Design review of a nanobody against ribosome-binding factor A

The target is ribosome-binding factor A from Gammaproteobacteria, a protein that helps the small ribosomal subunit mature. The site spans its N-terminal loop, the helix that follows and the neighboring strands.

Target sequence: MPKDYPRSLRIAEQIHREIAVMLRDSINDPRVRDFAITEVVVNKDLSTAKVYYTPYTDTDHRAQLQAGLDSCAAHLRKELGRVLHVRCIPKLTFHFDDTTERSTRLEEILIKEKHNNISK

Starting nanobody: QVQLQESGGGLVQPGGSLRLSCAASGRGFRILAGSWFRQAPGKEREFVAVAAWRSDRTFYADSVQGRFTVSRDDAKNTVYLQMNSLKPEDTAVYYCAIHALVYGYVPETYWGQGTQVTVSS

Backbone model:
Amino acid sequence: MPKDYPRSLRIAEQIHREIAVMLRDSINDPRVRDFAITEVVVNKDLSTAKVYYTPYTDTDHRAQLQAGLDSCAAHLRKELGRVLHVRCIPKLTFHFDDTTERSTRLEEILIKEKHNNISK
Amino acid sequence: QVQLQESGGGLVQPGGSLRLSCAASGRGFRILAGSWFRQAPGKEREFVAVAAWRSDRTFYADSVQGRFTVSRDDAKNTVYLQMNSLKPEDTAVYYCAIHALVYGYVPETYWGQGTQVTVSS
């Protein structure tokens, strides 16, 4: 993105890329699995980042997934501090993404992600 | 993949208006933001406006604030740029850029071919 592109949108894109990898590869909480990050929204003053997610399948474990994501938010923020070149790292909050149109398109994306990310 | 169709450019007199459209099509994508950039001859490409899809936030370059309005139509996967009070300085090739989640878990940016806007008497 050009340097005059809004900074909150640039930072949101970077956070999205970084935490998708961290959540896939580095989190050991058994509640934190079988989901994808769908969007990151950073506010204008860069103090908070809303992280939207959806489970791969429509299941009853949503509350457990939410609790697991909430429990790792501070760790993820600390890890972001090692790769983001900003003065203040946004506080992370996790939000379930439940829109019907988005669910249809995300299902196609998530099917590809499962095939691409199965390593065994 | 995502294909972009831009339209609405042309020649207009100073003080006139134009509306640019950029329609995204394809399968397996979700738009996160739709934006407009422009490049005048001999200059670097510069940001003009962006509409974020979820938050409904809009952002503008200082040079167009108050004159241009970016908007979107979610059902058509289309972003618009309403350009009012056009000046000769707005003469440029205008590019649509669609920031989308496609074929995985990370976003990518797709660029249109560009459309010429000329403001001249």

Residues are numbered sequentially along each chain, not by an antibody scheme. All structures and binding effects are computed, and none has been tested experimentally. Each round mutates the reference, meaning the best design so far.

When V106D is introduced into CDR3 of the starting design, predicted binding improves. The valine version has no reliable placement on the target, whereas the mutant docks with D106 in a salt bridge to the target's R17. This charge pair probably anchors the loop to the helix. The mutant becomes the reference.

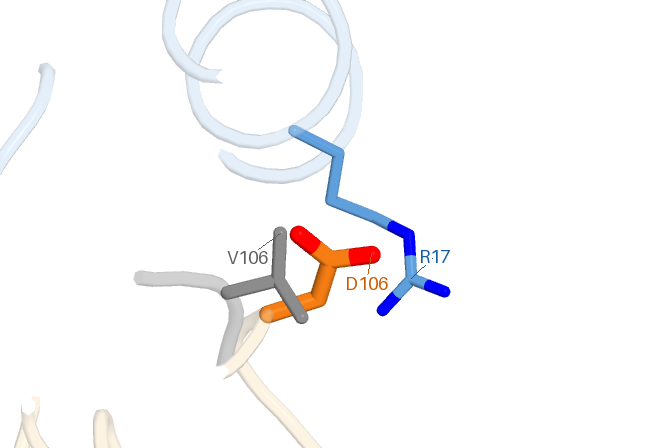
V106D beside target R17, with the old side chain gray, the new one orange and target residues blue. Each close-up shows one of several predicted models, with close polar atoms joined by dashes; only those that persist from model to model count as bonds in the text.

Here the neighboring P107R is examined, and it sharply diminishes predicted binding. P107 rests against target H16 and takes a backbone hydrogen bond from target R17, but the mutant cannot be placed reliably. A long, positive side chain may fit poorly so near that arginine. P107 stays.

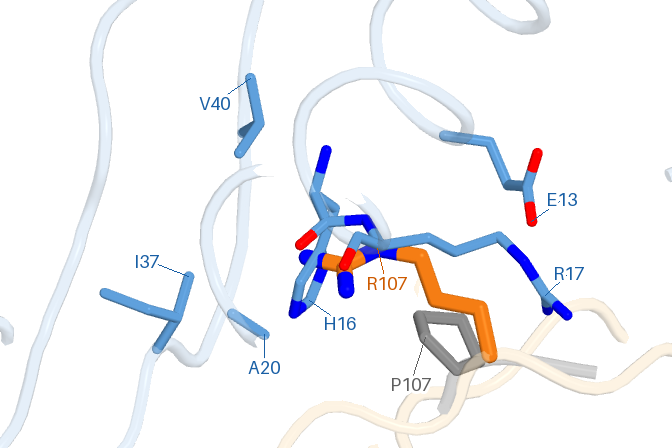
P107R laid onto the reference pose, near target E13, H16 and R17.

The S35W variant, changed in CDR1, is modeled as a much weaker binder and is dropped. S35 lies against target Y5 and hydrogen-bonds to it, while tryptophan leaves no convincing complex. The indole probably crowds a spot suited to a small hydroxyl.

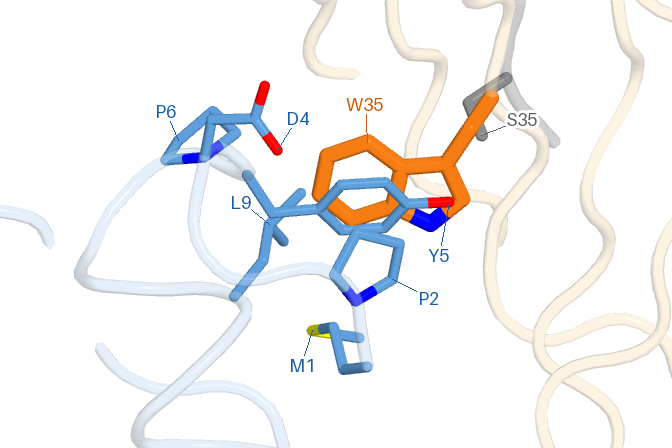
S35W laid onto the reference pose, near target D4, Y5 and P6.

When D106V and P107R enter CDR3 together, predicted binding declines steeply, and neither is kept. The contacts with target R17 and H16 give way to an uncertain placement. P107R does this alone, so the round cannot show the cost of removing the salt bridge.

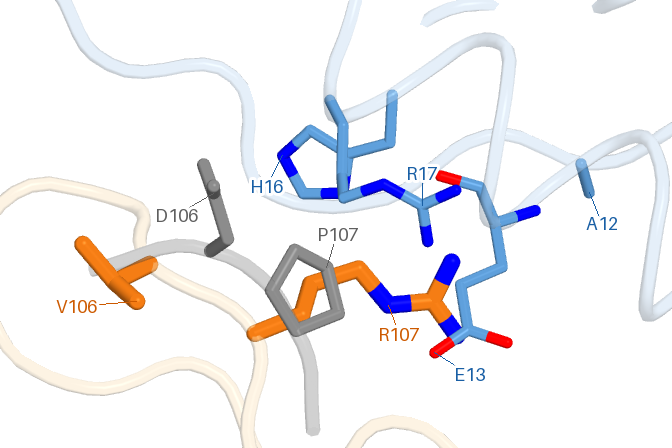
D106V and P107R with target E13, H16 and R17.

The next round examines F59L in CDR2, which greatly diminishes computed binding and is discarded. F59 sits against target P6 and L9, and the leucine variant finds no settled position. Leucine is also hydrophobic, so the ring's flat shape or reach may be what matters.

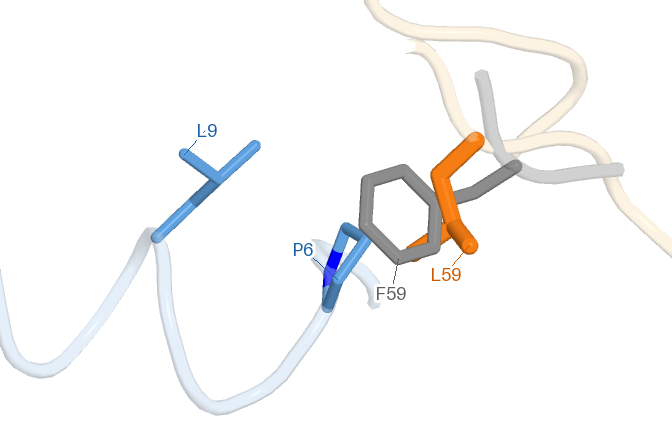
F59L with target P6 and L9.

Built from the same reference, the CDR2 variant R57W is predicted to be far weaker. R57 leans on target K44 despite their like charges. Tryptophan removes that repulsion, yet no dependable complex forms, perhaps because the rigid ring cannot fit where a flexible chain does. The reference is unchanged.

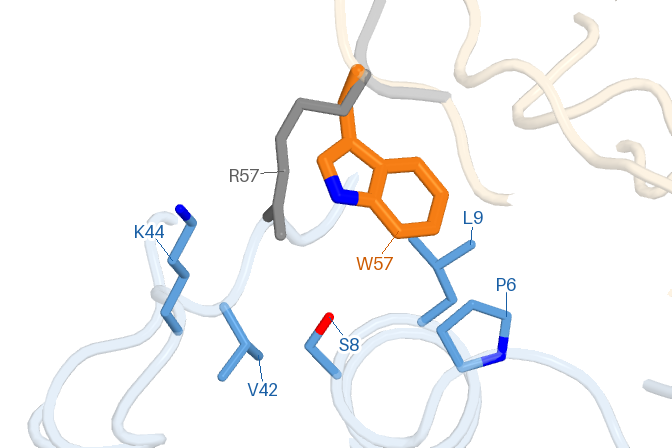
R57W laid onto the reference pose, near target S8, V42 and K44.

With A33F introduced into CDR1, predicted binding holds steady. Alanine only grazes target Y5, while phenylalanine reaches target M1, Y5 and L9. The binder's T109 loses its contact with target P2, which may offset the gain. A33 stays.

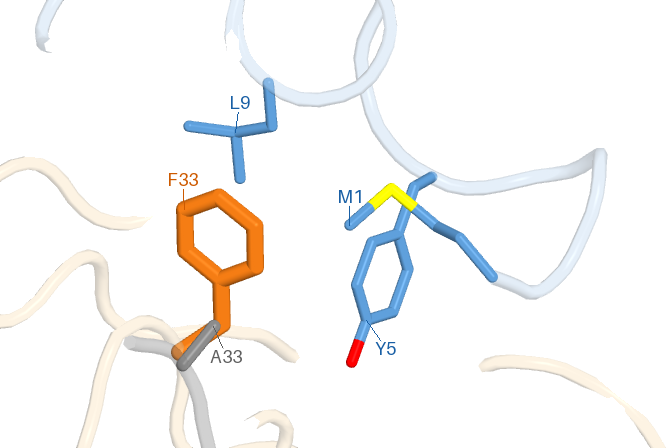
A33F with target M1, Y5 and L9.

Here R57D is examined in CDR2, and it enhances predicted binding. Aspartate still lies against target K44, and although no salt bridge appears, relief of the repulsion is a likely benefit. The binder also gains packing from framework F47 to target P6 and from F59 to target K44. The reference now carries V106D and R57D.

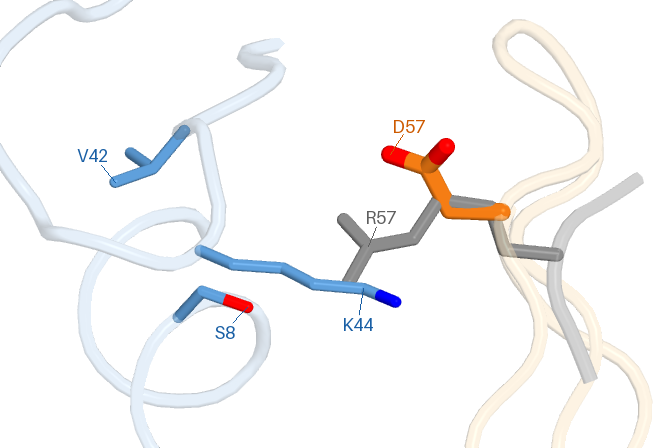
R57D with target S8, V42 and K44.

The variant pairing A52V and F59T in CDR2 is a weaker binder in the model and is set aside. A52 skims target L9, and valine adds only glancing contact with target E39 and V41. Threonine merely brushes target K44, giving up the ring's packing there and on target P6 and L9. Binder R45 gains a salt bridge to target D4, but binder F47 lets go of that residue and binder V50 leaves target Y5. Lost packing probably dominates, though neither mutation is isolated.

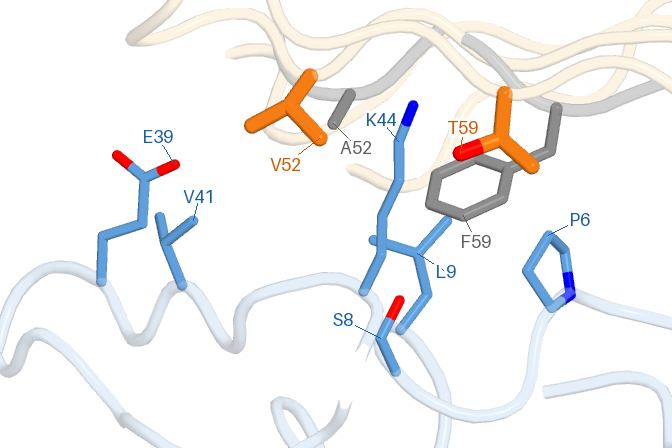
A52V and F59T with target P6, L9, E39, V41 and K44.

When A52F is introduced alone, expected binding falls sharply. Alanine's light touch on target L9 might suggest room to fill, but phenylalanine leaves the nanobody without a reliable placement. The space is probably too small for a ring, and A52 stays.

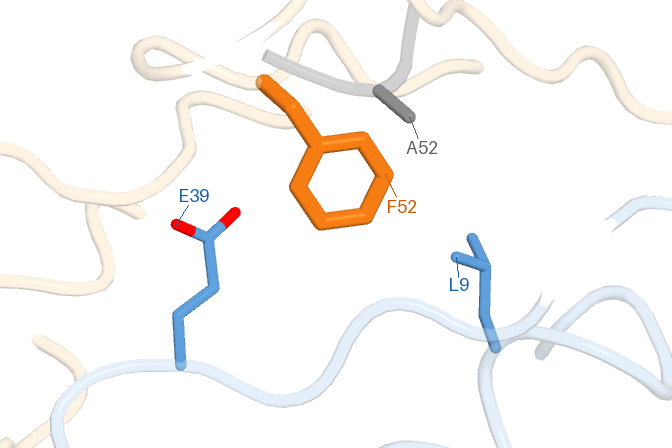
A52F with target L9 and E39.

Here F59L is examined again, now alongside D57, and predicted binding is greatly diminished. The ring's contacts with target P6, L9 and K44 give way to an ill-defined complex, so F59 is retained. The contacts do not explain why leucine fares worse than threonine paired with A52V.

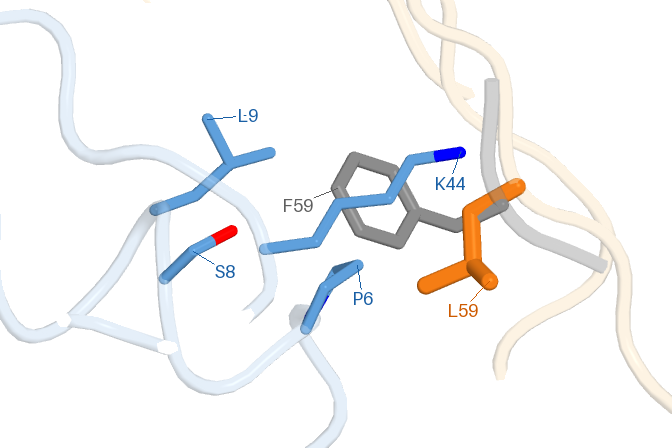
F59L with target P6, L9 and K44.

The CDR1 variant F29Y is computed to be neither stronger nor weaker, and is not adopted. F29 has no lasting target contact, and tyrosine only just reaches target E101. The binder's R54 loses its packing against target V41, with little net effect.

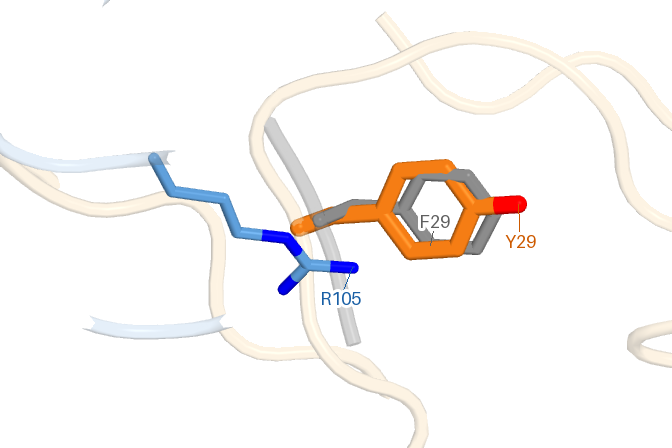
F29Y with target R105.

When H99M is introduced into CDR3, predicted binding stays level. Histidine touches target M1 and E13, and methionine keeps only the latter. Binder P107 gains packing against target R17, while binder S35 loses its hold on target Y5 and binder F47 its backbone hydrogen bond to target D4. These changes may balance, and the reference stands.

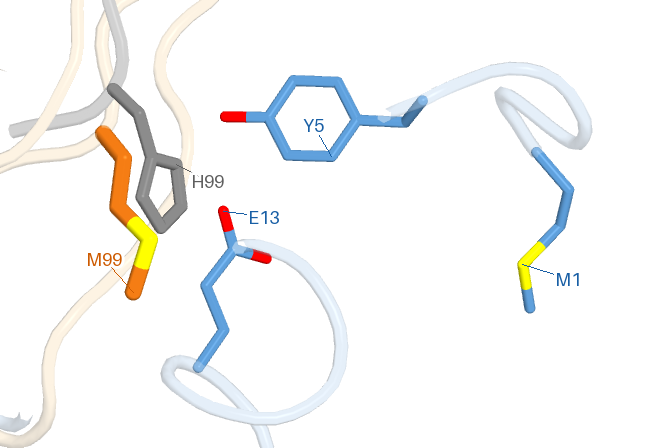
H99M with target M1, Y5 and E13.

This round examines P107Y in CDR3, which severely diminishes modeled binding and is dropped. Proline's backbone hydrogen-bonds to target R17, whereas the tyrosine variant has no trustworthy placement. Tyrosine is neutral, so bulk may explain both this result and that of P107R better than charge does.

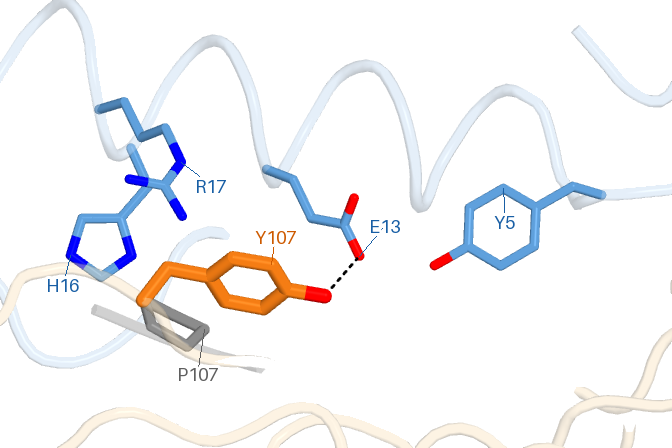
P107Y with target E13, H16 and R17.

The Y103V variant, also in CDR3, is predicted to bind about as well as the reference and is not carried forward. Y103 lies against target R102, R105 and I109, while valine makes no persistent contact. That patch appears to contribute little.

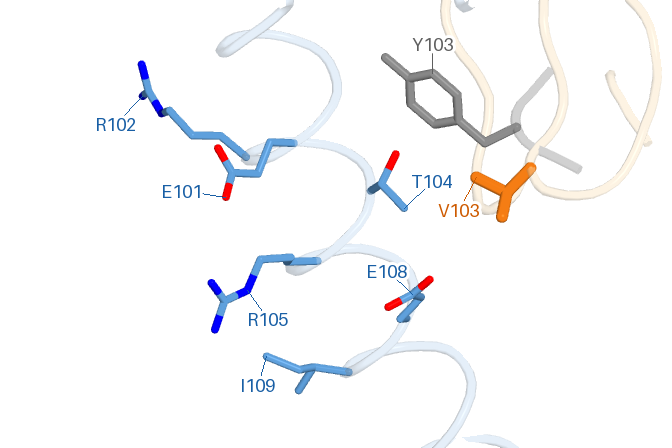
Y103V with target R102, R105 and I109.

When H99S and P107S are introduced together into CDR3, predicted binding improves greatly. S99 keeps the contact with target M1 and exchanges packing on target E13 for a hydrogen bond to target Y5. Where proline's backbone bonded to target R17, S107 bonds to target E13 through both backbone and side chain.

The nanobody also shifts, bringing its L32 onto target M1 and its Y105 onto target H16 and A20. Its F47 loses the hydrogen bond to target D4 and packing on target P6, and its F59 leaves target L9. Small polar side chains may let the loop settle better against the helix, though neither serine can be credited alone. Both join the reference.

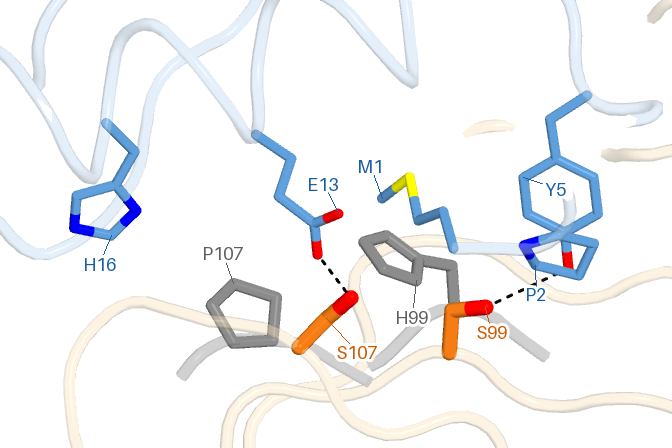
H99S and P107S with target M1, Y5, E13 and H16.

Here D56G is examined in CDR2, and expected binding is essentially unaffected. Neither residue holds a contact with the target. Binder D106 comes near the like charge of target E13 without evident net cost, and D56 stays.

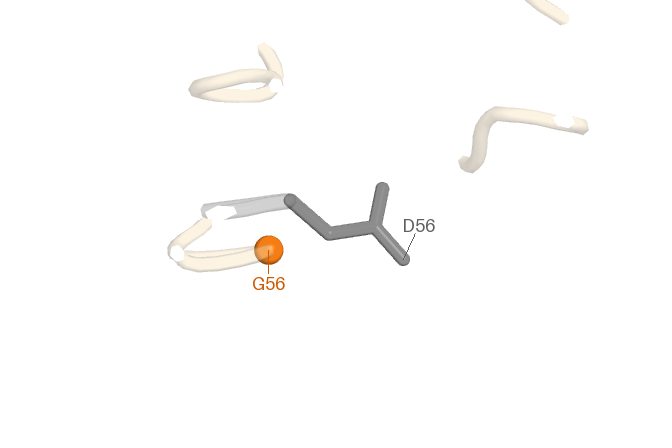
D56G, with no target residue close enough to be drawn.

The best design overall carries V106D, R57D, H99S and P107S. It has a confidently modeled interface and is predicted to bind far better than the start.

Final nanobody: QVQLQESGGGLVQPGGSLRLSCAASGRGFRILAGSWFRQAPGKEREFVAVAAWRSDDTFYADSVQGRFTVSRDDAKNTVYLQMNSLKPEDTAVYYCAISALVYGYDSETYWGQGTQVTVSS

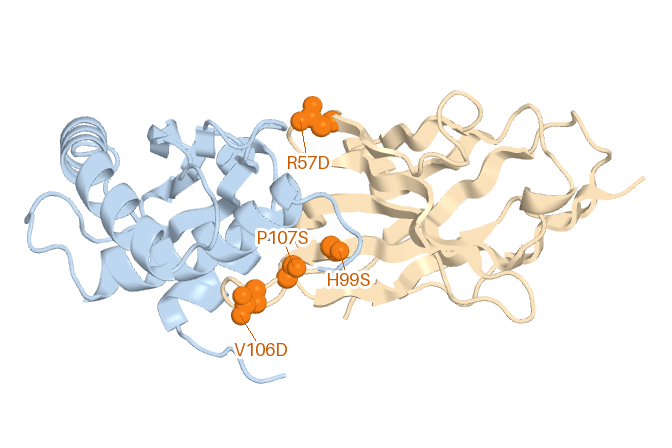
The final complex, with the target pale blue, the binder pale orange and the side chains that differ from the start as orange spheres.

Along the target's first helix, the predictions favor an acid at binder position 106 facing target R17, with serines at binder 99 and 107 hydrogen-bonding to target Y5 and E13. Around the target's N-terminal loop, they favor a small hydroxyl at binder 35 for target Y5 and phenylalanine at binder 59 for target P6 and K44. Aspartate is the best of the residues tried at binder 57, beside that lysine.

The rest of the modeled interface comes from positions that were never varied. Binder F37, F47, V50 and T109 cover the N-terminal loop, binder L32 meets target M1 and E39, and binder Y105 lies on the helix. Binder R30 and R54 form salt bridges with target E39 and D97.

The predictions disfavor bulky replacements at binder 35, 52, 57 and 107, and loss of the ring at 59. Adding packing at binder 33 or removing it at 103 changes little, so the predictions appear to favor matched charge and close fit over more contact alone.